# Fitting a nanobody to a ChsH2 OB-fold protein

The target, a bacterial ChsH2 C-terminal OB-fold domain-containing protein: MDNQKLIEMLPPVTDANRAFWEGTLAGELRLQYGDSGRPRYPESPVDPVTLGEDFTWRAASGRATLWSWIVMHQKYFPAFADEIPYLVAFVQLEEGPYLMTTLVDPPEHLECGMPLEVVFERVGEDRAIPKFKVVPA

The starting binder, a 116-residue nanobody: QVQLVESGGGLVRTGGSLRLSCAASGSISRLSLYKWYRQAPGLQREWIATIIPEDRAIYASSVEGRFTGSRENEETVYLYLNNLEPEDTAVYYCEVDVFLLFVSYWGQGTQVTVSS

Computed backbone of the complex, before any changes:
């Protein structure tokens, strides 16, 4: 992954998302919780269930399951332009949310339902990117 | 900045069909998740579909088999609503999340009303 290219693509750190990014440096995948009590990923200015604007942040377990994946052969994501083909994985966090991510050191064969855990890769001085790896048997 | 606009809502009779669209202003990566939600009066907003790259989709059980999501391109997705029932009456919202950028964008919603 081209870290300099990714840094240029990332949103700025704001008061609204600072807790998430601080979490990544602390090895925590933090989820946003509004009045509904349902976790969100990525962050949102309003709770999509209640439309409330008050939030707290909680560390997720870091566990997920592999739902599906795509082997990407196109240069659609600039930070991966020199790593084609690359994996785009769709995973469900233990806490419920689905997200798009990539897998670190994936096994040769993938199956739906494989257990995953979060890993963090440092990008610049102030952020890390949550990615996932298959939990060894 | 990205803004989303839902359209295609309206009034239809039970058993009818509608096509909702979600259009983004500006360029969005092909590596984006479009999600559809709905909110009926007095109820909490409900996730109903996620459209992933390569024109695949995941559906909530309440709409599976009746609703079909598809992607026209990186800026536009559709939700086809078939065999509509009065219980499908709601404001329908779309959301987009972009791969590895940790940001989401939301639309303002489009009203669907299903009469008996």
């Amino acid at each position: 992954m081209d870290n300099q290219k990714l840094i240029e693509m990332l949103p700025p750190v704001t008061d609204a998302n600072r807790a998430f990014w601080e979490g990544t440096l602390a090895g925590e995948l933090r989820l946003q919780y509004g009045d509904s009590g349902r976790p969100r990923y990525p962050e949102s200015p309003v709770d999509p269930v209640t439309l409330g604007e008050d939030f707290t942040w909680r560390a997720a377990s870091g566990r997920a399951t592999l739902w599906s994946w795509i082997v990407m052969h196109q240069k659609y994501f600039p930070a991966f332009a020199d790593e084609i083909p690359y994996l785009v994985a769709f995973v469900q966090l233990e806490e419920g949310p689905y997200l798009m991510t990539t897998l670190v050191d994936p096994p040769e064969h993938l199956e739906c339902g494989m257990p995953l855990e979060v890993v963090f890769e440092r990008v610049g001085e102030d952020r890390a990117i949550p990615k996932f790896k298959v939990v060894p048997a | 900045q990205v803004q989303l606009v839902e359209s295609g809502g309206g009034l239809v009779r039970t058993g009818g069909s509608l096509r909702l669209s979600c259009a983004a202003s500006g360029s969005i990566s092909r590596l984006s998740l479009y999600k559809w939600y709905r909110q009926a009066p007095g109820l909490q907003r409900e996730w109903i579909a996620t459209i992933i790259p390569e024109d695949r989709a995941i559906y909530a059980s309440s709409v599976e088999g009746r609703f079909t999501g598809s992607r026209e391109n990186e800026e536009t997705v559709y939700l086809y609503l078939n065999n509509l029932e009065p219980e499908d009456t709601a404001v329908y919202y779309c959301e987009v999340d972009v791969f590895l950028l940790f940001v989401s964008y939301w639309g303002q919603g489009t009203q669907v009303t299903v009469s008996s």

The site includes the target's strand residues W67, V88, F90 and M100, an aromatic loop bearing Y76, F77 and F80, helical residues M9, F20 and W21, and a loop around P42. The nanobody meets it mainly through its three binding loops, CDR1, CDR2 and CDR3. Numbering runs sequentially along each chain, without an antibody scheme.

Nothing here is measured: structures and effects on binding are all computed. Each round makes one or two swaps in the best design so far, called the template.

## CDR3 and CDR1

Is complex formation favoured or disfavoured by V98F? Favoured, in the prediction. The binder's V98 has no stable contact, and the larger F98 only grazes target M100. Elsewhere, binder K35 gains a hydrogen bond to the backbone of target Y41 and binder F99 reaches target Y86, while binder R45 loses its bond to target P48. The benefit may therefore be indirect. V98F enters the template.

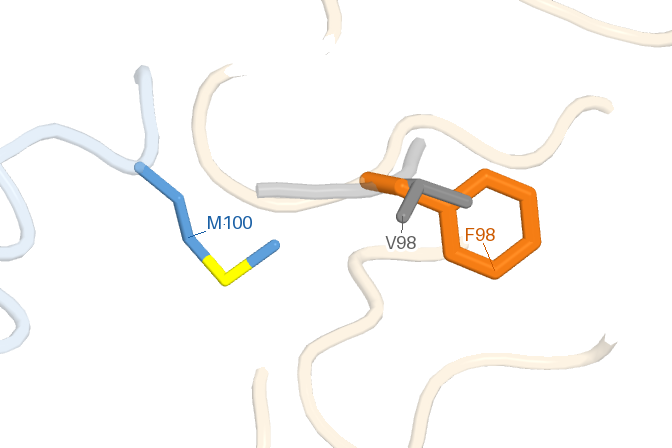
V98F beside target M100, with the old side chain in gray, the new in orange and the target in blue. Throughout, dashed lines are the polar contacts of just the one model drawn; the text counts only contacts that most of the models share.

Are R30P and D97E together affinity-enhancing, affinity-reducing or neutral? Enhancing, as modelled. In CDR1, proline keeps arginine's contact with target Y76 and adds F77, a plausible fit for a nonpolar ring among aromatics. In CDR3, glutamate trades aspartate's packing against target P42 for glancing contacts with target S44, Y98 and M100. The pose shifts, and neither swap can take the credit alone. Both carry forward.

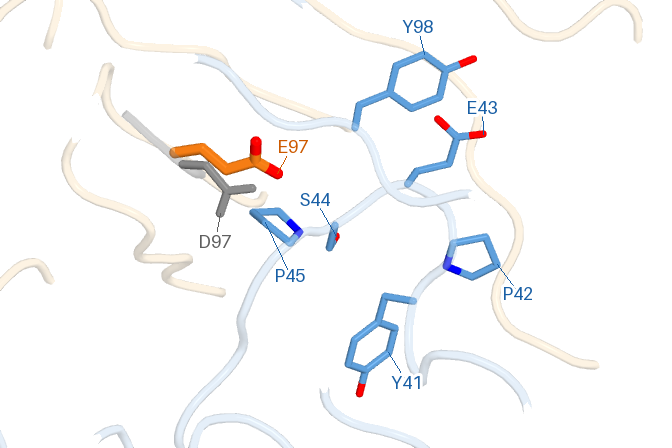
D97E with target Y41, P42, E43, S44, P45 and Y98.

How should P30I rank against the template? About level in predicted binding. Proline rests against target Y76 and F77, whereas isoleucine merely brushes Y76, which suggests that this packing is not essential. The template keeps P30.

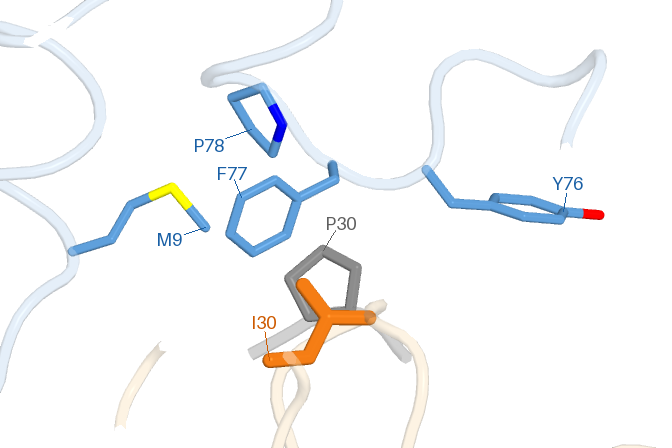
P30I with target M9, Y76, F77 and P78.

Is S104G likely to hurt the interaction? No, it is predicted to stay much the same. This CDR3 serine skims target V46 and D47, and glycine skims target P42, so there seems little to lose by removing the side chain. Serine stays.

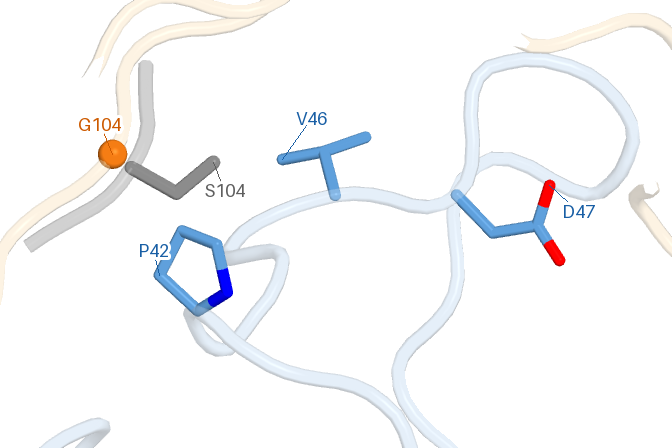
S104G near target P42, V46 and D47.

## CDR2 and the middle of CDR3

Should you expect I52F with F99M to boost binding? No, expect a decline. Binder position 52, in CDR2, lies against target F90 either way. In CDR3, F99 nestles among target F77, F80, Y86, V88, M100, T101 and T102, and methionine misses Y86 and T102. A flexible chain may fill this space less well than a flat ring, though the pairing leaves the cause open. Neither swap is kept.

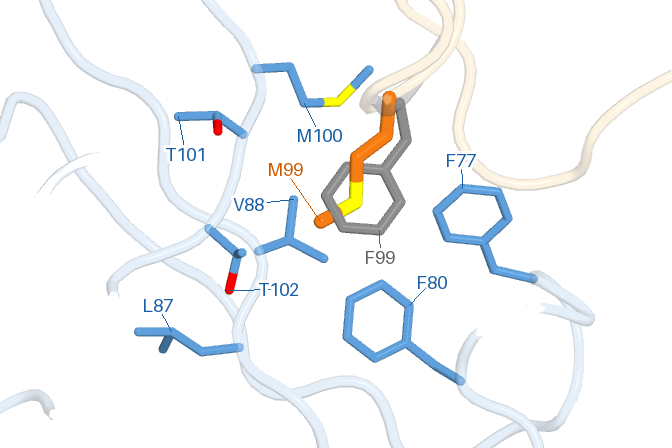
F99M among target F77, F80, V88, M100, T101 and T102.

Does L101P favour or disfavour the complex? The model disfavours it. The binder's leucine covers target M9 and L10, but proline reaches only L10. The pose shifts, and binder F99 loses target Y86. Proline's short reach and constrained backbone may both unsettle CDR3. L101 remains.

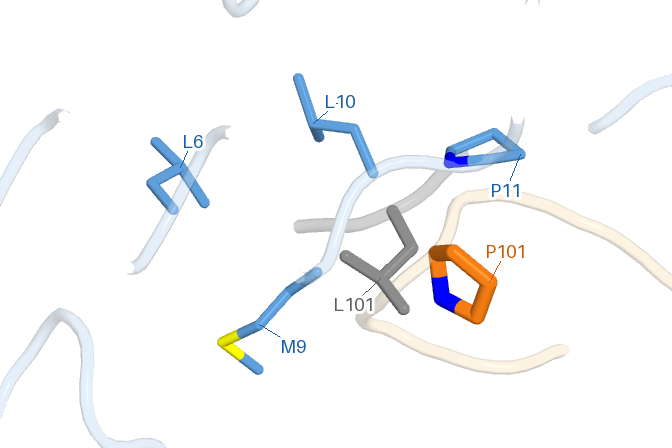
L101P beside target L6, M9, L10 and P11.

How would you categorise E95D with F99M? Strongly affinity-reducing, by prediction. Shortening binder E95 removes its faint contact with target S44. The pose shifts, and binder M99 holds only target V88, M100 and T101, losing all of phenylalanine's aromatic partners. Suspicion again falls on position 99, although E95D may contribute. The template is unchanged.

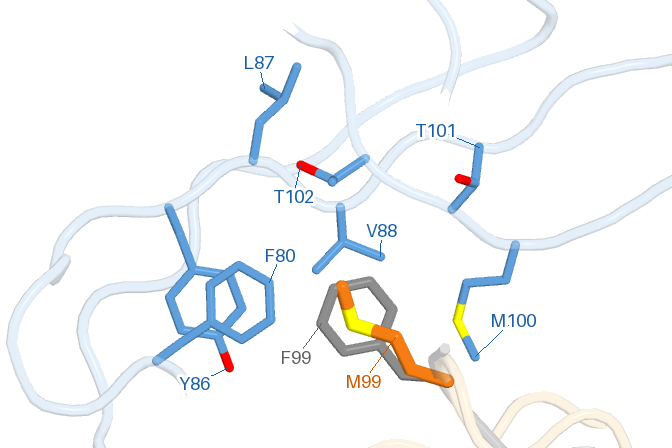
F99M with target F80, Y86, V88, M100, T101 and T102.

Where does F102S rank against the template? Roughly level in computed binding. The binder's phenylalanine sits against target F20, W21, I129 and P130. Serine keeps the first two and hydrogen-bonds to target Y41, while a shifted pose brings binder E97 and S104 onto target P42. These gains may offset the missing ring. The template retains F102.

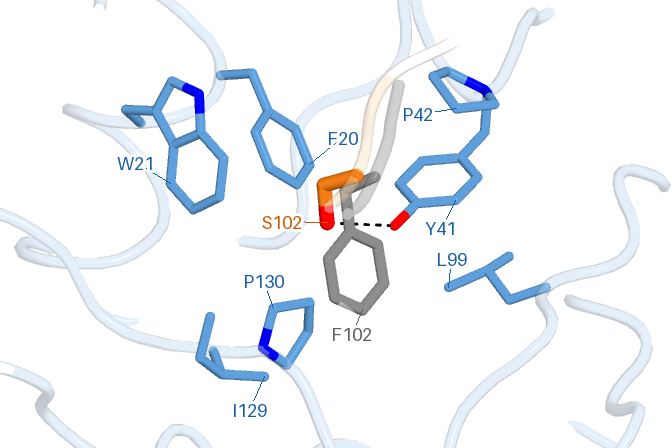
F102S among target F20, W21, Y41, I129 and P130.

Would I52L hurt the interaction? No, it is predicted to help. The binder's isoleucine meets target F90, while leucine spans both F90 and W67. Moving the branch one carbon outward seems to suit this aromatic pair. Binder Q44, F102 and S104 also gain contacts with target V49, Y41 and P42, respectively. I52L joins the template.

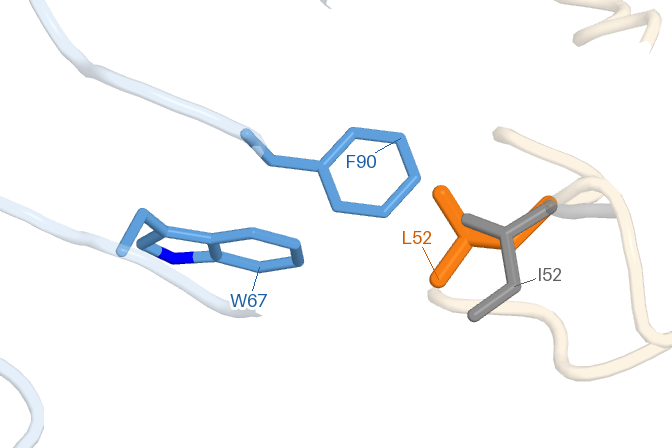
I52L beside target W67 and F90.

## CDR1 and the length of CDR3

Should you expect a boost from L31V with F98I? No, weaker binding is predicted. Binder L31 reaches target M72, F77 and Y86, whereas the shorter valine meets V88 instead, and binder P30 loses target F77. Binder position 98 only grazes target M100 with either side chain. The contacts point toward CDR1, but the two effects cannot be separated. Both swaps are dropped.

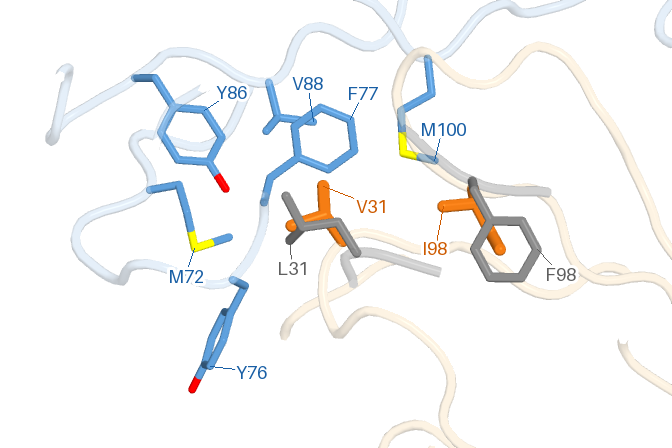
L31V and F98I with target M72, Y76, F77, Y86, V88 and M100.

Is complex formation favoured by L33N with E97P? It is heavily disfavoured in the model. In the template, binder L33 lies on target F90 and M100, and binder E97 on target P42. The variant cannot be placed reliably, so its contacts are unknown. A polar amide facing a hydrophobic patch could be costly, as could a proline within CDR3. The template stands.

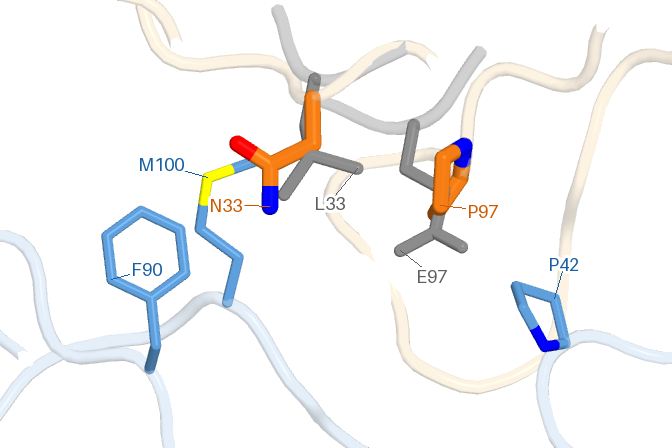
L33N and E97P laid onto the template's pose, with target P42, F90 and M100.

Do E95W and F102W enhance affinity, reduce it or leave it alone? They are predicted to be about neutral. Binder W95 settles against target Y41 and P42, where glutamate only brushes P42. Binder W102 gains target L29 and a hydrogen bond to the backbone of target P130, but gives up target Y41, T101 and I129. Binder L52 also loses target W67, and binder L100 its backbone hydrogen bond with target M100. Gains and losses appear to cancel, and neither swap is adopted.

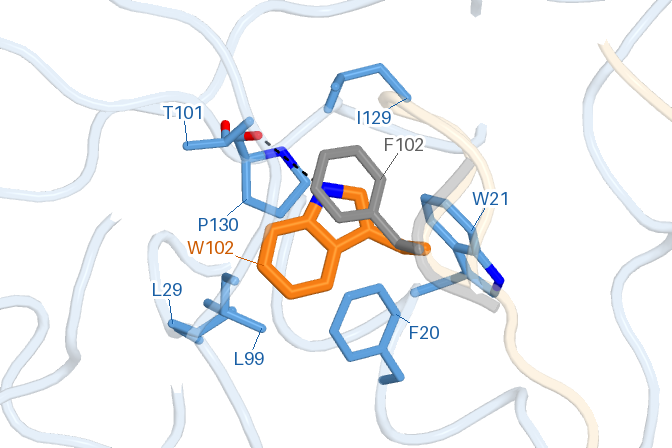
F102W among target F20, W21, L29, L99, T101, I129 and P130.

How should L101G with S104L rank? Far below the template in predicted binding. Binder L101 ordinarily covers target M9 and L10, and binder S104 meets target P42, but the variant yields no trustworthy pose for comparison. Glycine removes a hydrophobic side chain and may loosen the loop, while leucine might crowd position 104. Neither is carried forward.

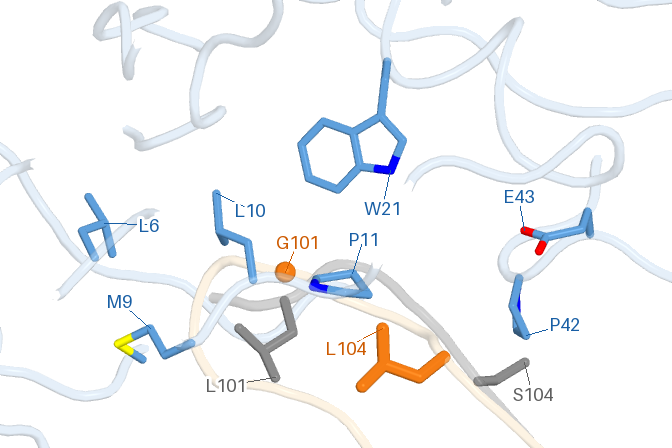
L101G and S104L with target M9, L10, P11, W21 and P42.

## The target's strands and aromatic loop

Is F99L likely to hurt the interaction? Yes, the predicted loss is large. The binder's leucine retains target F77, V88, M100 and T101 but loses F80, Y86 and T102. The backbone hydrogen bond between binder L100 and target M100 also disappears. This single swap suggests that hydrophobicity alone is not enough, and a need for the broad aromatic ring also fits both methionine variants. F99 stays.

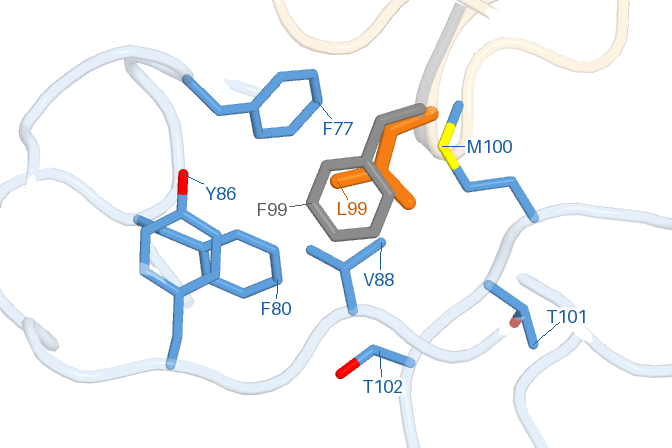
F99L among target F77, F80, Y86, V88, M100, T101 and T102.

Should L33Y with S104T boost binding? No, expect a steep decline. At binder position 33, tyrosine keeps target M100 but loses F90, whereas threonine at 104 preserves serine's contact with target P42. Hydrogen bonds from binder R56 to target S68 and from binder L100 to target M100 vanish too. Tyrosine may be too bulky here, though its effect is not isolated. The pair is set aside.

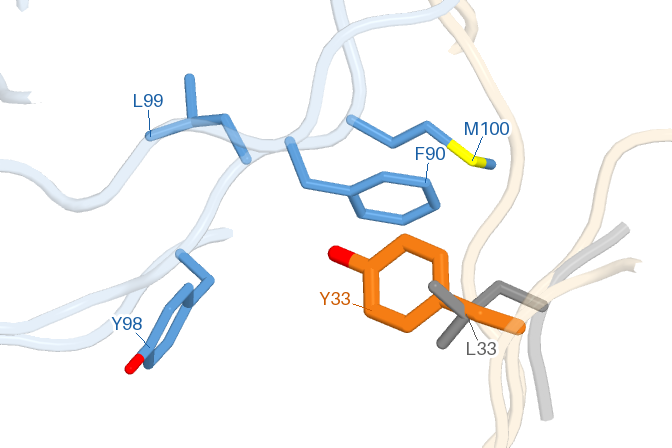
L33Y with target F90, Y98, L99 and M100.

Does L33P favour or disfavour complex formation? It strongly disfavours it, as computed. Proline holds target M100 but lets go of F90. The pose shifts, and binder P30, Q44 and P53 lose contacts as well. As with the other swaps here, a poorer fit to the hydrophobic strands is plausible, and proline may also distort CDR1. L33 remains.

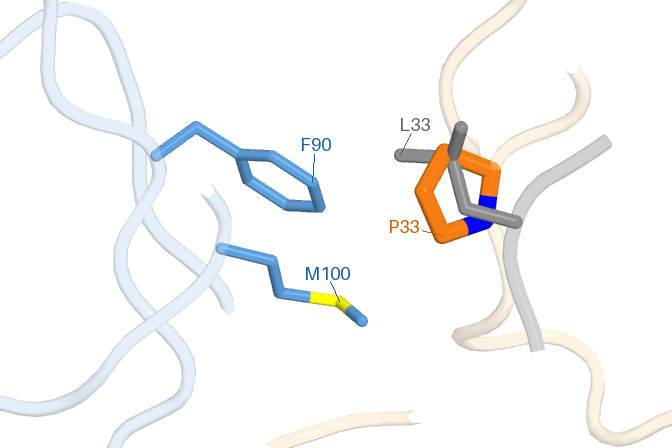
L33P beside target F90 and M100.

## The whole interface

The best design carries R30P, I52L, D97E and V98F. Its predicted binding is far better than that of the starting nanobody, and its interface is modelled with moderate confidence.

Its sequence: QVQLVESGGGLVRTGGSLRLSCAASGSISPLSLYKWYRQAPGLQREWIATILPEDRAIYASSVEGRFTGSRENEETVYLYLNNLEPEDTAVYYCEVEFFLLFVSYWGQGTQVTVSS

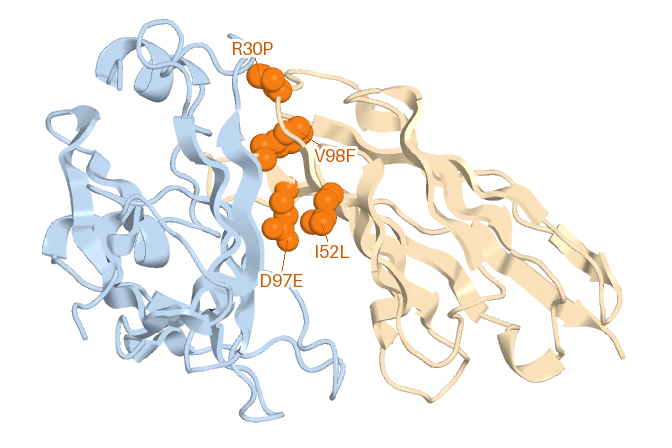
The final complex, with the target pale blue, the binder pale orange and the side chains that differ from the start as orange spheres.

The predictions favour a largely hydrophobic binding face with closely matched shapes. They call for phenylalanine at binder position 99, between the target's aromatic loop and strands, next to a backbone hydrogen bond from binder L100 to target M100. They prefer leucine at binder position 33 for target F90 and M100, at 52 for target W67 and F90, and at 101 for target M9 and L10. Phenylalanine at binder 98 helps despite little direct contact. Support for binder L31, and for P30 with E97, comes only from paired swaps.

There is more freedom elsewhere in the binder: P30I, F102S, S104G and the E95W and F102W pair all leave predicted binding about level, so added contacts need not mean added affinity. The predictions argue against methionine or leucine at 99 and proline at 33 or 101. Less directly, they also warn against a polar or bulky residue at 33 and glycine at 101.